The target is a DUF2274 domain-containing protein from Alphaproteobacteria.

Target sequence: MNRLKITGIEDDTPVKVTSEVPAAVHRDLIDYGKAMGEGGGKVVEPAKLLPEMARLFMASDRGFVRGRKSRRP

Starting nanobody, the first reference: QVQLVESGGGVVQPGRSLRLSCAASGSIFSLIRMGWYRQAPGKQRELVASIEILGSDTNYADSVKGRFTISRDNSKNTMYLQMNSLKPEDTAVYYCYAKEFQSSRVPGRGYTDYWGQGTQVTVSS

Predicted structure:
Amino acid sequence: MNRLKITGIEDDTPVKVTSEVPAAVHRDLIDYGKAMGEGGGKVVEPAKLLPEMARLFMASDRGFVRGRKSRRP
Amino acid sequence: QVQLVESGGGVVQPGRSLRLSCAASGSIFSLIRMGWYRQAPGKQRELVASIEILGSDTNYADSVKGRFTISRDNSKNTMYLQMNSLKPEDTAVYYCYAKEFQSSRVPGRGYTDYWGQGTQVTVSS
């Protein structure tokens, strides 16, 4: 069923995604979060790191970023 | 190894603005934090502003709050410092700084600090 096309409203409500990571990846996530706490920062838990890592990847990937920019003349 | 290259320094009159840039070599994914430090003649190097790579939380020295803004371009490995309402006391060499994550499988503190060569900012009549 198609929704009505209503412009000017963007839905940025958080969406839950559930997945597993390898144990070695989890250890590195813990270590990254601890390193954030060095030198005056705060320690950050893995669950908060994962969404930001995904955001950073999409914002920094040359192919992904170029695809968005080339659609805007 | 991470290399940091600053640009945008110069001589300006009080009240004017400058924008510093710092380009970092290598992958942004290995970085934890980037920032700007400054050192005036005869003084210790002090933090000006920093930004966490994940989450984009920022930190500012009290002396620059409201006048300076740190930011980064997520599509590039580049950080910026917008310096508005410059004062003679802002005169210093400004250094780009980066903290790189080191895996726990590498001996050390879990990170490495890198410094740029510095760029001179002079605010004078």

All structures and binding outcomes here are computer predictions, not measurements.

## Candidate 1

Q: K to R at position 99 and S to P at 103 replace hydrogen-bond partners of the target's E38 backbone and D28, respectively. Would this candidate outcompete the reference?

A: No, it is predicted to lose. Its placement is uncertain, but proline lacks serine's hydroxyl, which may cost the D28 bond.

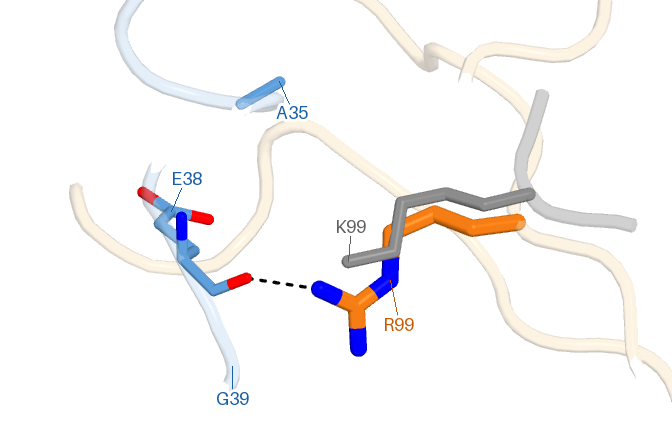
K to R at 99 (old side chain gray, new orange), near target E38 (blue). Only one of the repeated predictions is pictured each time, with dashes for its possible hydrogen bonds; some don't hold up in repeat predictions, and the text doesn't count them.

## Candidate 2

Q: Binder I28 and F29 rest on target L56, with F29 also reaching F57. With I to R at position 28 and F to W at 29, is binding tightened or loosened?

A: Greatly loosened, the prediction suggests, with no reliable pose. Charge and extra bulk may suit this hydrophobic patch poorly.

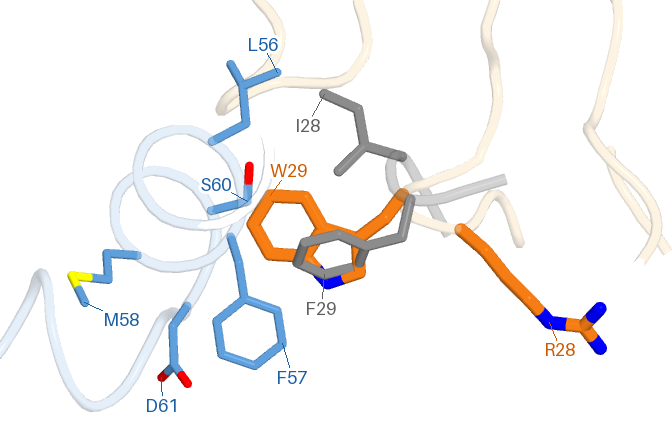
I to R at 28 and F to W at 29, near target L56 and F57.

## Candidate 3

Q: Binder R33 hydrogen-bonds to the target backbone at M36 and E38, binder E52 touches M36, and binder D113 has no steady partner. Would R to K at position 33, E to P at 52 and D to K at 113 help?

A: Probably not; predicted binding is weaker and the pose unresolved. Lysine may fail to bridge both backbone sites.

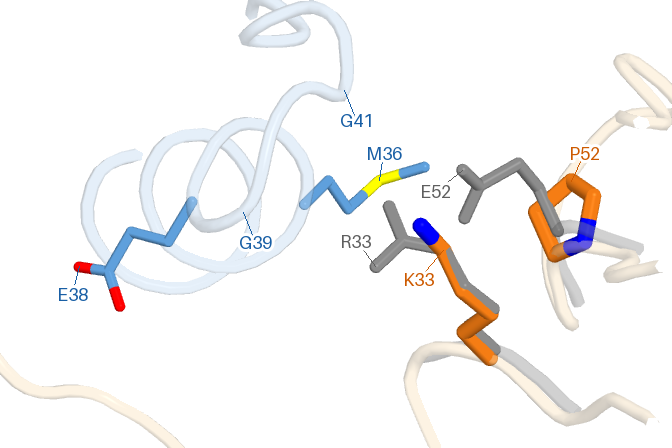
R to K at 33 and E to P at 52, near target M36 and E38.

## Candidate 4

Q: Binder L31's backbone bonds to target Y32; I32 touches target Y32, A35 and M36; L54 touches target Y32, E52, M53 and L56. Do L to I at position 31, I to P at 32 and L to F at 54 leave binding intact?

A: Yes, and predicted binding improves, making this the reference. In a shifted pose, F54 trades target Y32 for M36 and L49, P32 keeps its predecessor's partners, and I31 only grazes Y32. Binder F29's backbone now bonds to Y32 and S50 to the target's G39 backbone, while S104 loses its bond to target D31. The larger ring may fill the hydrophobic surface better.

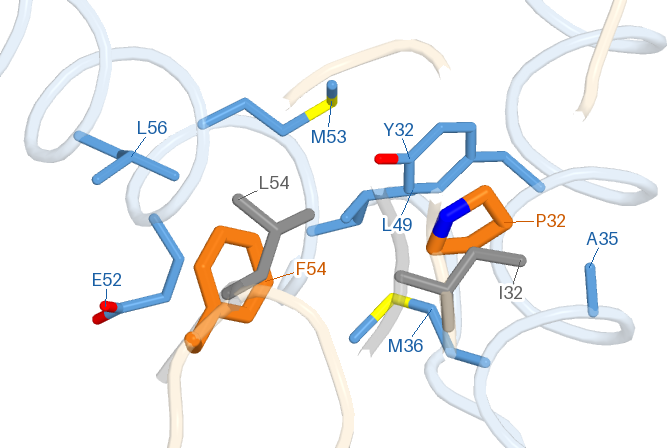
L to F at 54 and I to P at 32, near target Y32, M36 and L49.

## Candidate 5

Q: Binder F29 lies against target M53, L56 and F57, and I31 grazes target Y32. True or false: F to L at position 29 with I to V at 31 changes binding very little.

A: False; predicted binding deteriorates, and no clear pose emerges. Leucine probably covers less of the patch than the ring does.

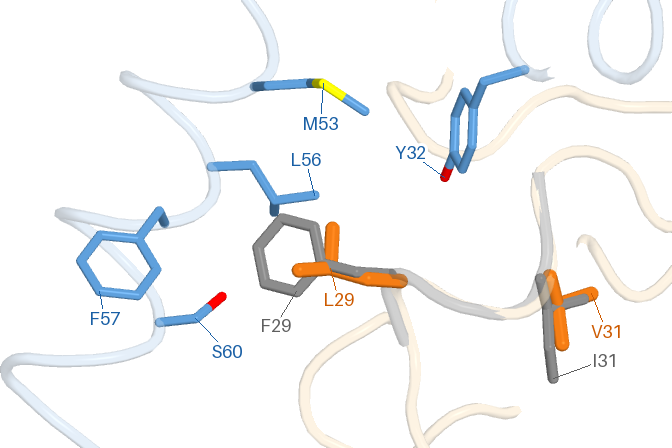
F to L at 29 and I to V at 31, near target Y32 and F57.

## Candidate 6

Q: Binder R33 holds the target's M36 and E38 backbone, and F101 lies on target D28, D31 and Y32. Would a candidate with R to E at position 33 and F to W at 101 outcompete the reference?

A: No, it is predicted to lose badly. The pose is uncertain, but glutamate cannot donate arginine's hydrogen bonds, a likely contributor.

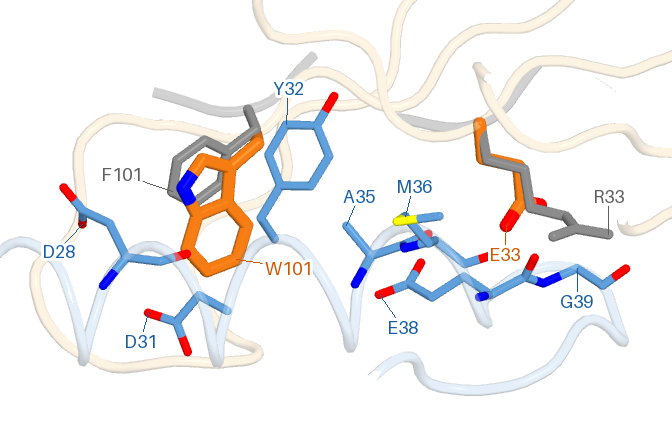
R to E at 33 and F to W at 101, overlaid on the reference pose near target Y32 and E38.

## Candidate 7

Q: Binder N59 bonds to the target's G39 backbone and touches G40; F101 covers target D28, D31 and Y32. With N to Y at position 59 and F to E at 101, is binding tightened or loosened?

A: Much loosened in the model, without a dependable pose. The two aspartates may repel the new glutamate.

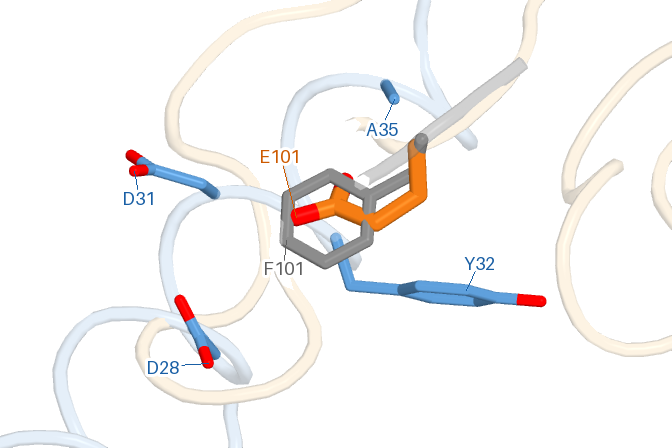
F to E at 101, overlaid on the reference pose near target D28 and D31.

## Candidate 8

Q: Binder I28 touches target L56, and F54 sits among target M36, L49, E52, M53 and L56. Would I to V at position 28 and F to K at 54 make the binder better?

A: Probably not; predicted binding is far worse and the placement unclear. Burying lysine among mostly hydrophobic neighbors is likely costly.

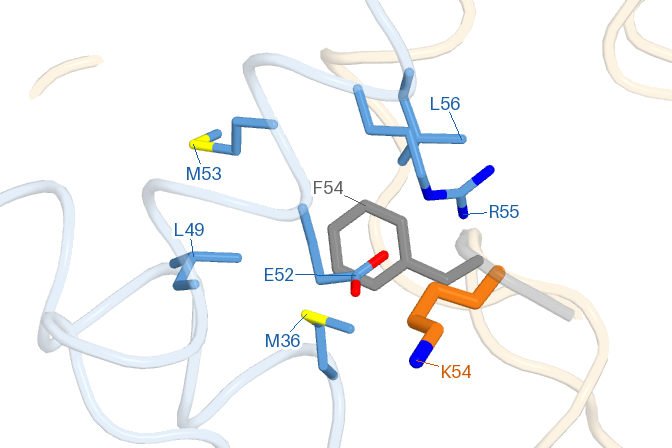
F to K at 54, near target M36, L49 and M53.

## Candidate 9

Q: Binder P32 contacts target Y32, A35 and M36; binder E52 touches M36, and binder Y111 touches A35. Do P to F at position 32, E to Y at 52 and Y to V at 111 leave binding intact?

A: No, they severely impair predicted binding, leaving the pose unsettled. Two new rings may crowd target M36.

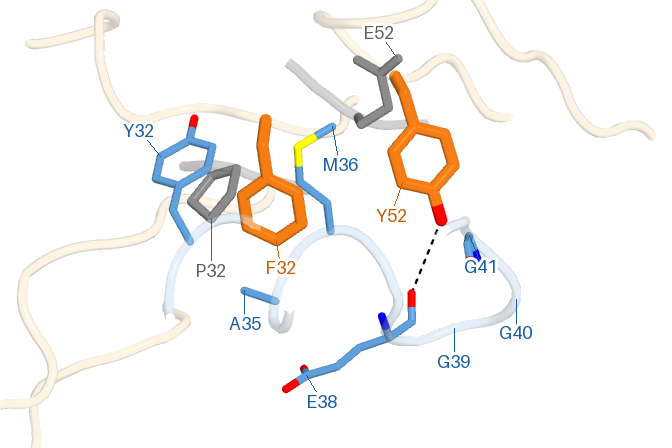
P to F at 32 and E to Y at 52, near target M36.

## Candidate 10

Q: Binder P32 meets target Y32, A35 and M36, while K99 touches A35 and forms a salt bridge with target E38. True or false: P to G at position 32 with K to F at 99 changes little.

A: False; computed binding deteriorates sharply. No trustworthy pose shows why, but a floppier loop and a lost charge pair could both contribute.

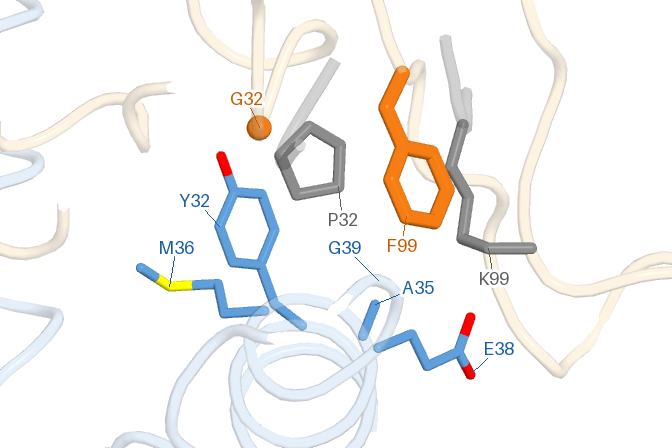
P to G at 32 and K to F at 99, near target A35 and E38.

## Candidate 11

Q: Binder S104 skims target D28, and G110 makes no lasting contact. Would a candidate with S to G at position 104 and G to F at 110 outcompete the reference?

A: Yes, it is predicted to, and it becomes the reference. G104's backbone bonds to D28, and F110 covers target D31, K34 and A35. These gains seemingly outweigh losing binder K99's salt bridge and the A35 contacts of binder K99 and Y111.

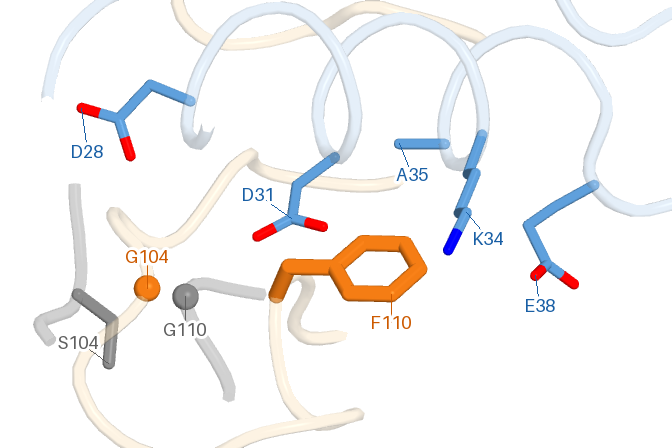
S to G at 104 and G to F at 110, near target D28, D31 and K34.

## Candidate 12

Q: Binder R33 bonds to the target backbone at M36 and E38, as D57 does at K42. With R to V at position 33 and D to R at 57, is binding tightened or loosened?

A: Greatly loosened, by prediction, with the pose in doubt. Valine's side chain cannot hydrogen-bond, and the new arginine may repel target K42.

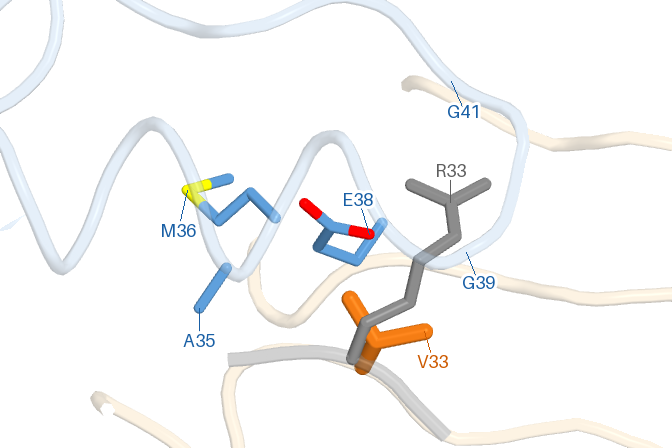
R to V at 33, near target M36 and E38.

## Candidate 13

Q: Binder E52 touches target M36, and N59 bonds to the target's G39 backbone. Would E to D at position 52 and N to Y at 59 make the binder better?

A: Probably, yes; predicted binding improves and both carry forward. D52 retains M36, Y59 rests on target G40, and binder L47 and Y111 gain target G39 and A35, respectively. A flat ring may suit the exposed glycine backbone, suggesting that candidate 7 suffers mainly from its glutamate.

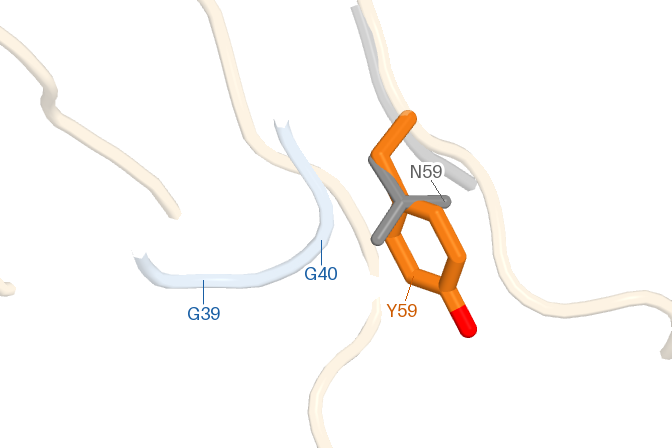
N to Y at 59, near target G39 and G40.

## Candidate 14

Q: Binder Y59 meets target G40, Y97 brushes target G39, and Y111 touches target A35 and hydrogen-bonds to E38. Do Y to F at positions 59 and 97 and Y to W at 111 leave binding intact?

A: Yes, predicted binding is essentially untouched, and the reference stays. The rings keep their neighbors, so the hydroxyls seem dispensable, even with the E38 bond gone. Binder R33 gains target G41, while F110 loses target K34 and A35.

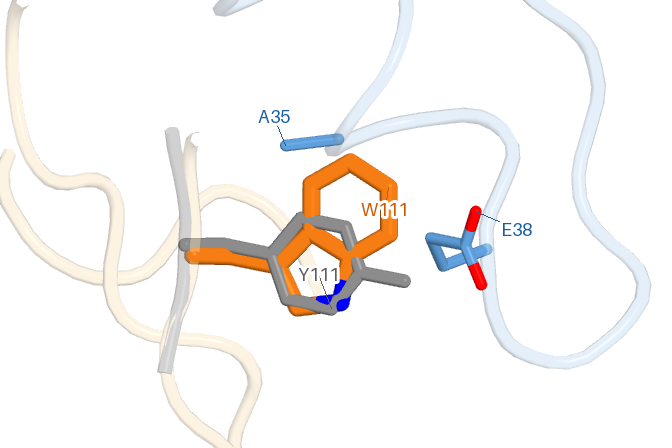
Y to W at 111, near target A35 and E38.

## Candidate 15

Q: Binder F101 covers target D28, D31 and Y32, and S103 bonds to D28. True or false: F to H at position 101 with S to M at 103 changes little.

A: False; modelled binding deteriorates. H101 loses D28, M103 merely grazes it, and binder F110 leaves target K34 and A35. Reduced packing and the missing hydrogen bond may both matter.

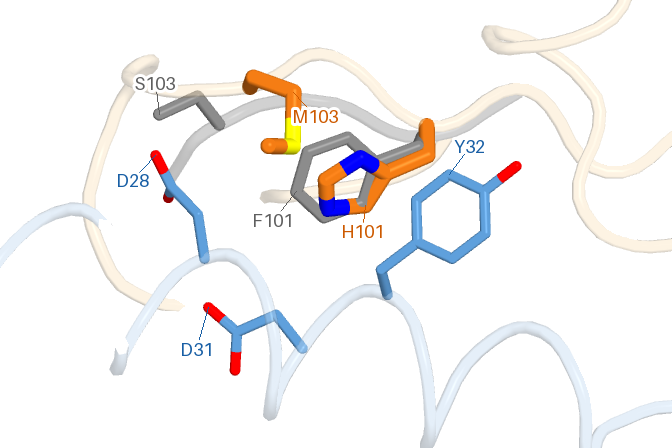
F to H at 101 and S to M at 103, near target D28, D31 and Y32.

## Candidate 16

Q: Binder F29 covers target M53, L56 and F57; F110 covers target D31, K34 and A35. Would a candidate with F to L at position 29 and F to I at 110 outcompete the reference?

A: No, it is expected to lose heavily. L29 keeps only its backbone bond to target Y32, I110 keeps only D31, and binder I28 leaves L56. The smaller side chains apparently cannot span these surfaces.

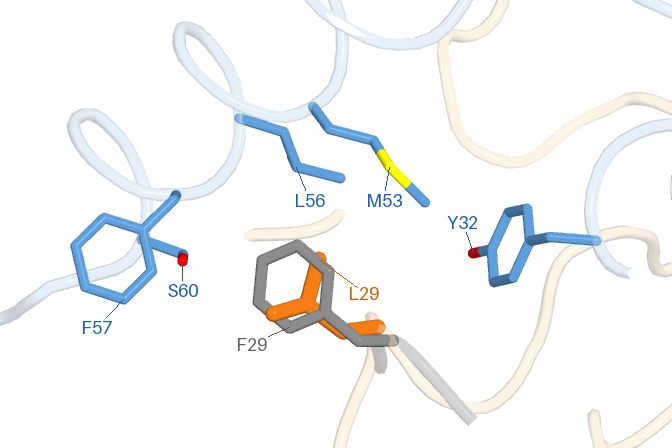
F to L at 29, near target M53, L56 and F57.

## Candidate 17

Q: Binder P32 meets target Y32, A35 and M36; Y97 brushes target G39; F101 covers target D28, D31 and Y32. With P to I at position 32, Y to N at 97 and F to R at 101, is binding tightened or loosened?

A: Much loosened, the model suggests. I32 loses M36, N97 has no steady contact, and R101 keeps only Y32. The pose shifts and binder R33 loses both bonds to the target backbone, which may explain much of the drop.

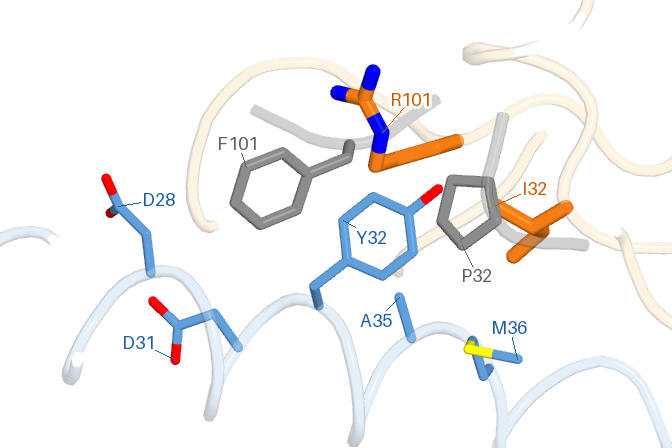
P to I at 32 and F to R at 101, near target D28, Y32 and M36.

## Candidate 18

Q: Binder Y97 brushes target G39, while Y111 touches target A35 and bonds to E38. Would Y to W at position 97 and Y to M at 111 make the binder better?

A: Probably, yes; predicted binding improves and both are kept. W97 presses against E38 and G39, and M111 against A35 and E38. Binder K99 regains its E38 salt bridge and R33 reaches target G41, though F110 loses A35. The larger ring and flexible methionine may fit better around E38.

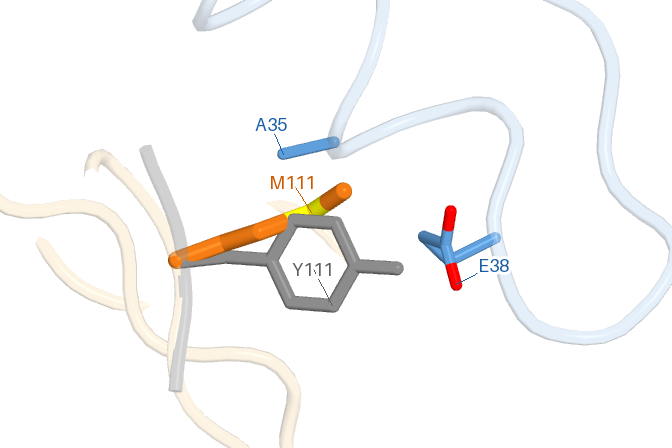
Y to M at 111, near target A35 and E38.

## What the target wants

Candidate 18 is the best overall, predicted to bind far better than the start: QVQLVESGGGVVQPGRSLRLSCAASGSIFSIPRMGWYRQAPGKQRELVASIDIFGSDTYYADSVKGRFTISRDNSKNTMYLQMNSLKPEDTAVYYCWAKEFQSGRVPGRFMTDYWGQGTQVTVSS

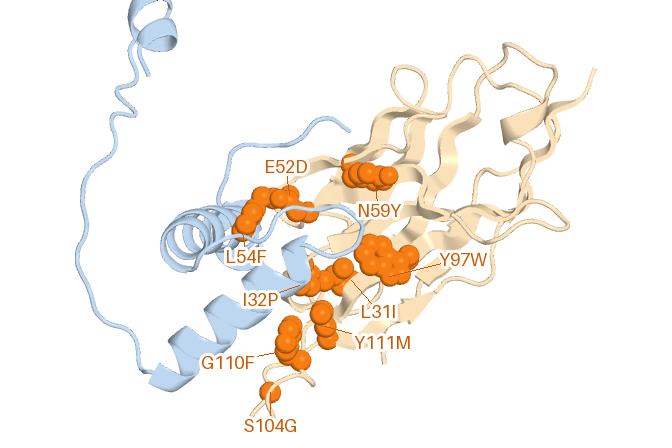
The final complex, with the target pale blue, the binder pale orange and substituted side chains as orange spheres.

On the target's helices, the predictions favor phenylalanine at binder positions 29 and 54, over the hydrophobic patch around M53 and L56, and at 101 and 110, beside D31. Compact P32 and hydrogen-bonding S103 and G104 complete that face of the binder.

Along the target's E38 to K42 loop, they favor binder R33, S50 and D57 bonding to the backbone, K99 pairing with E38, and aromatic rings at 59 and 97 against the glycines. Binder position 111 accepts several large side chains.

They disfavor charge at binder positions 54 and 101, replacing F29 or R33, and added bulk at 32 and 52. Because every candidate combines substitutions, each single-position preference remains an inference.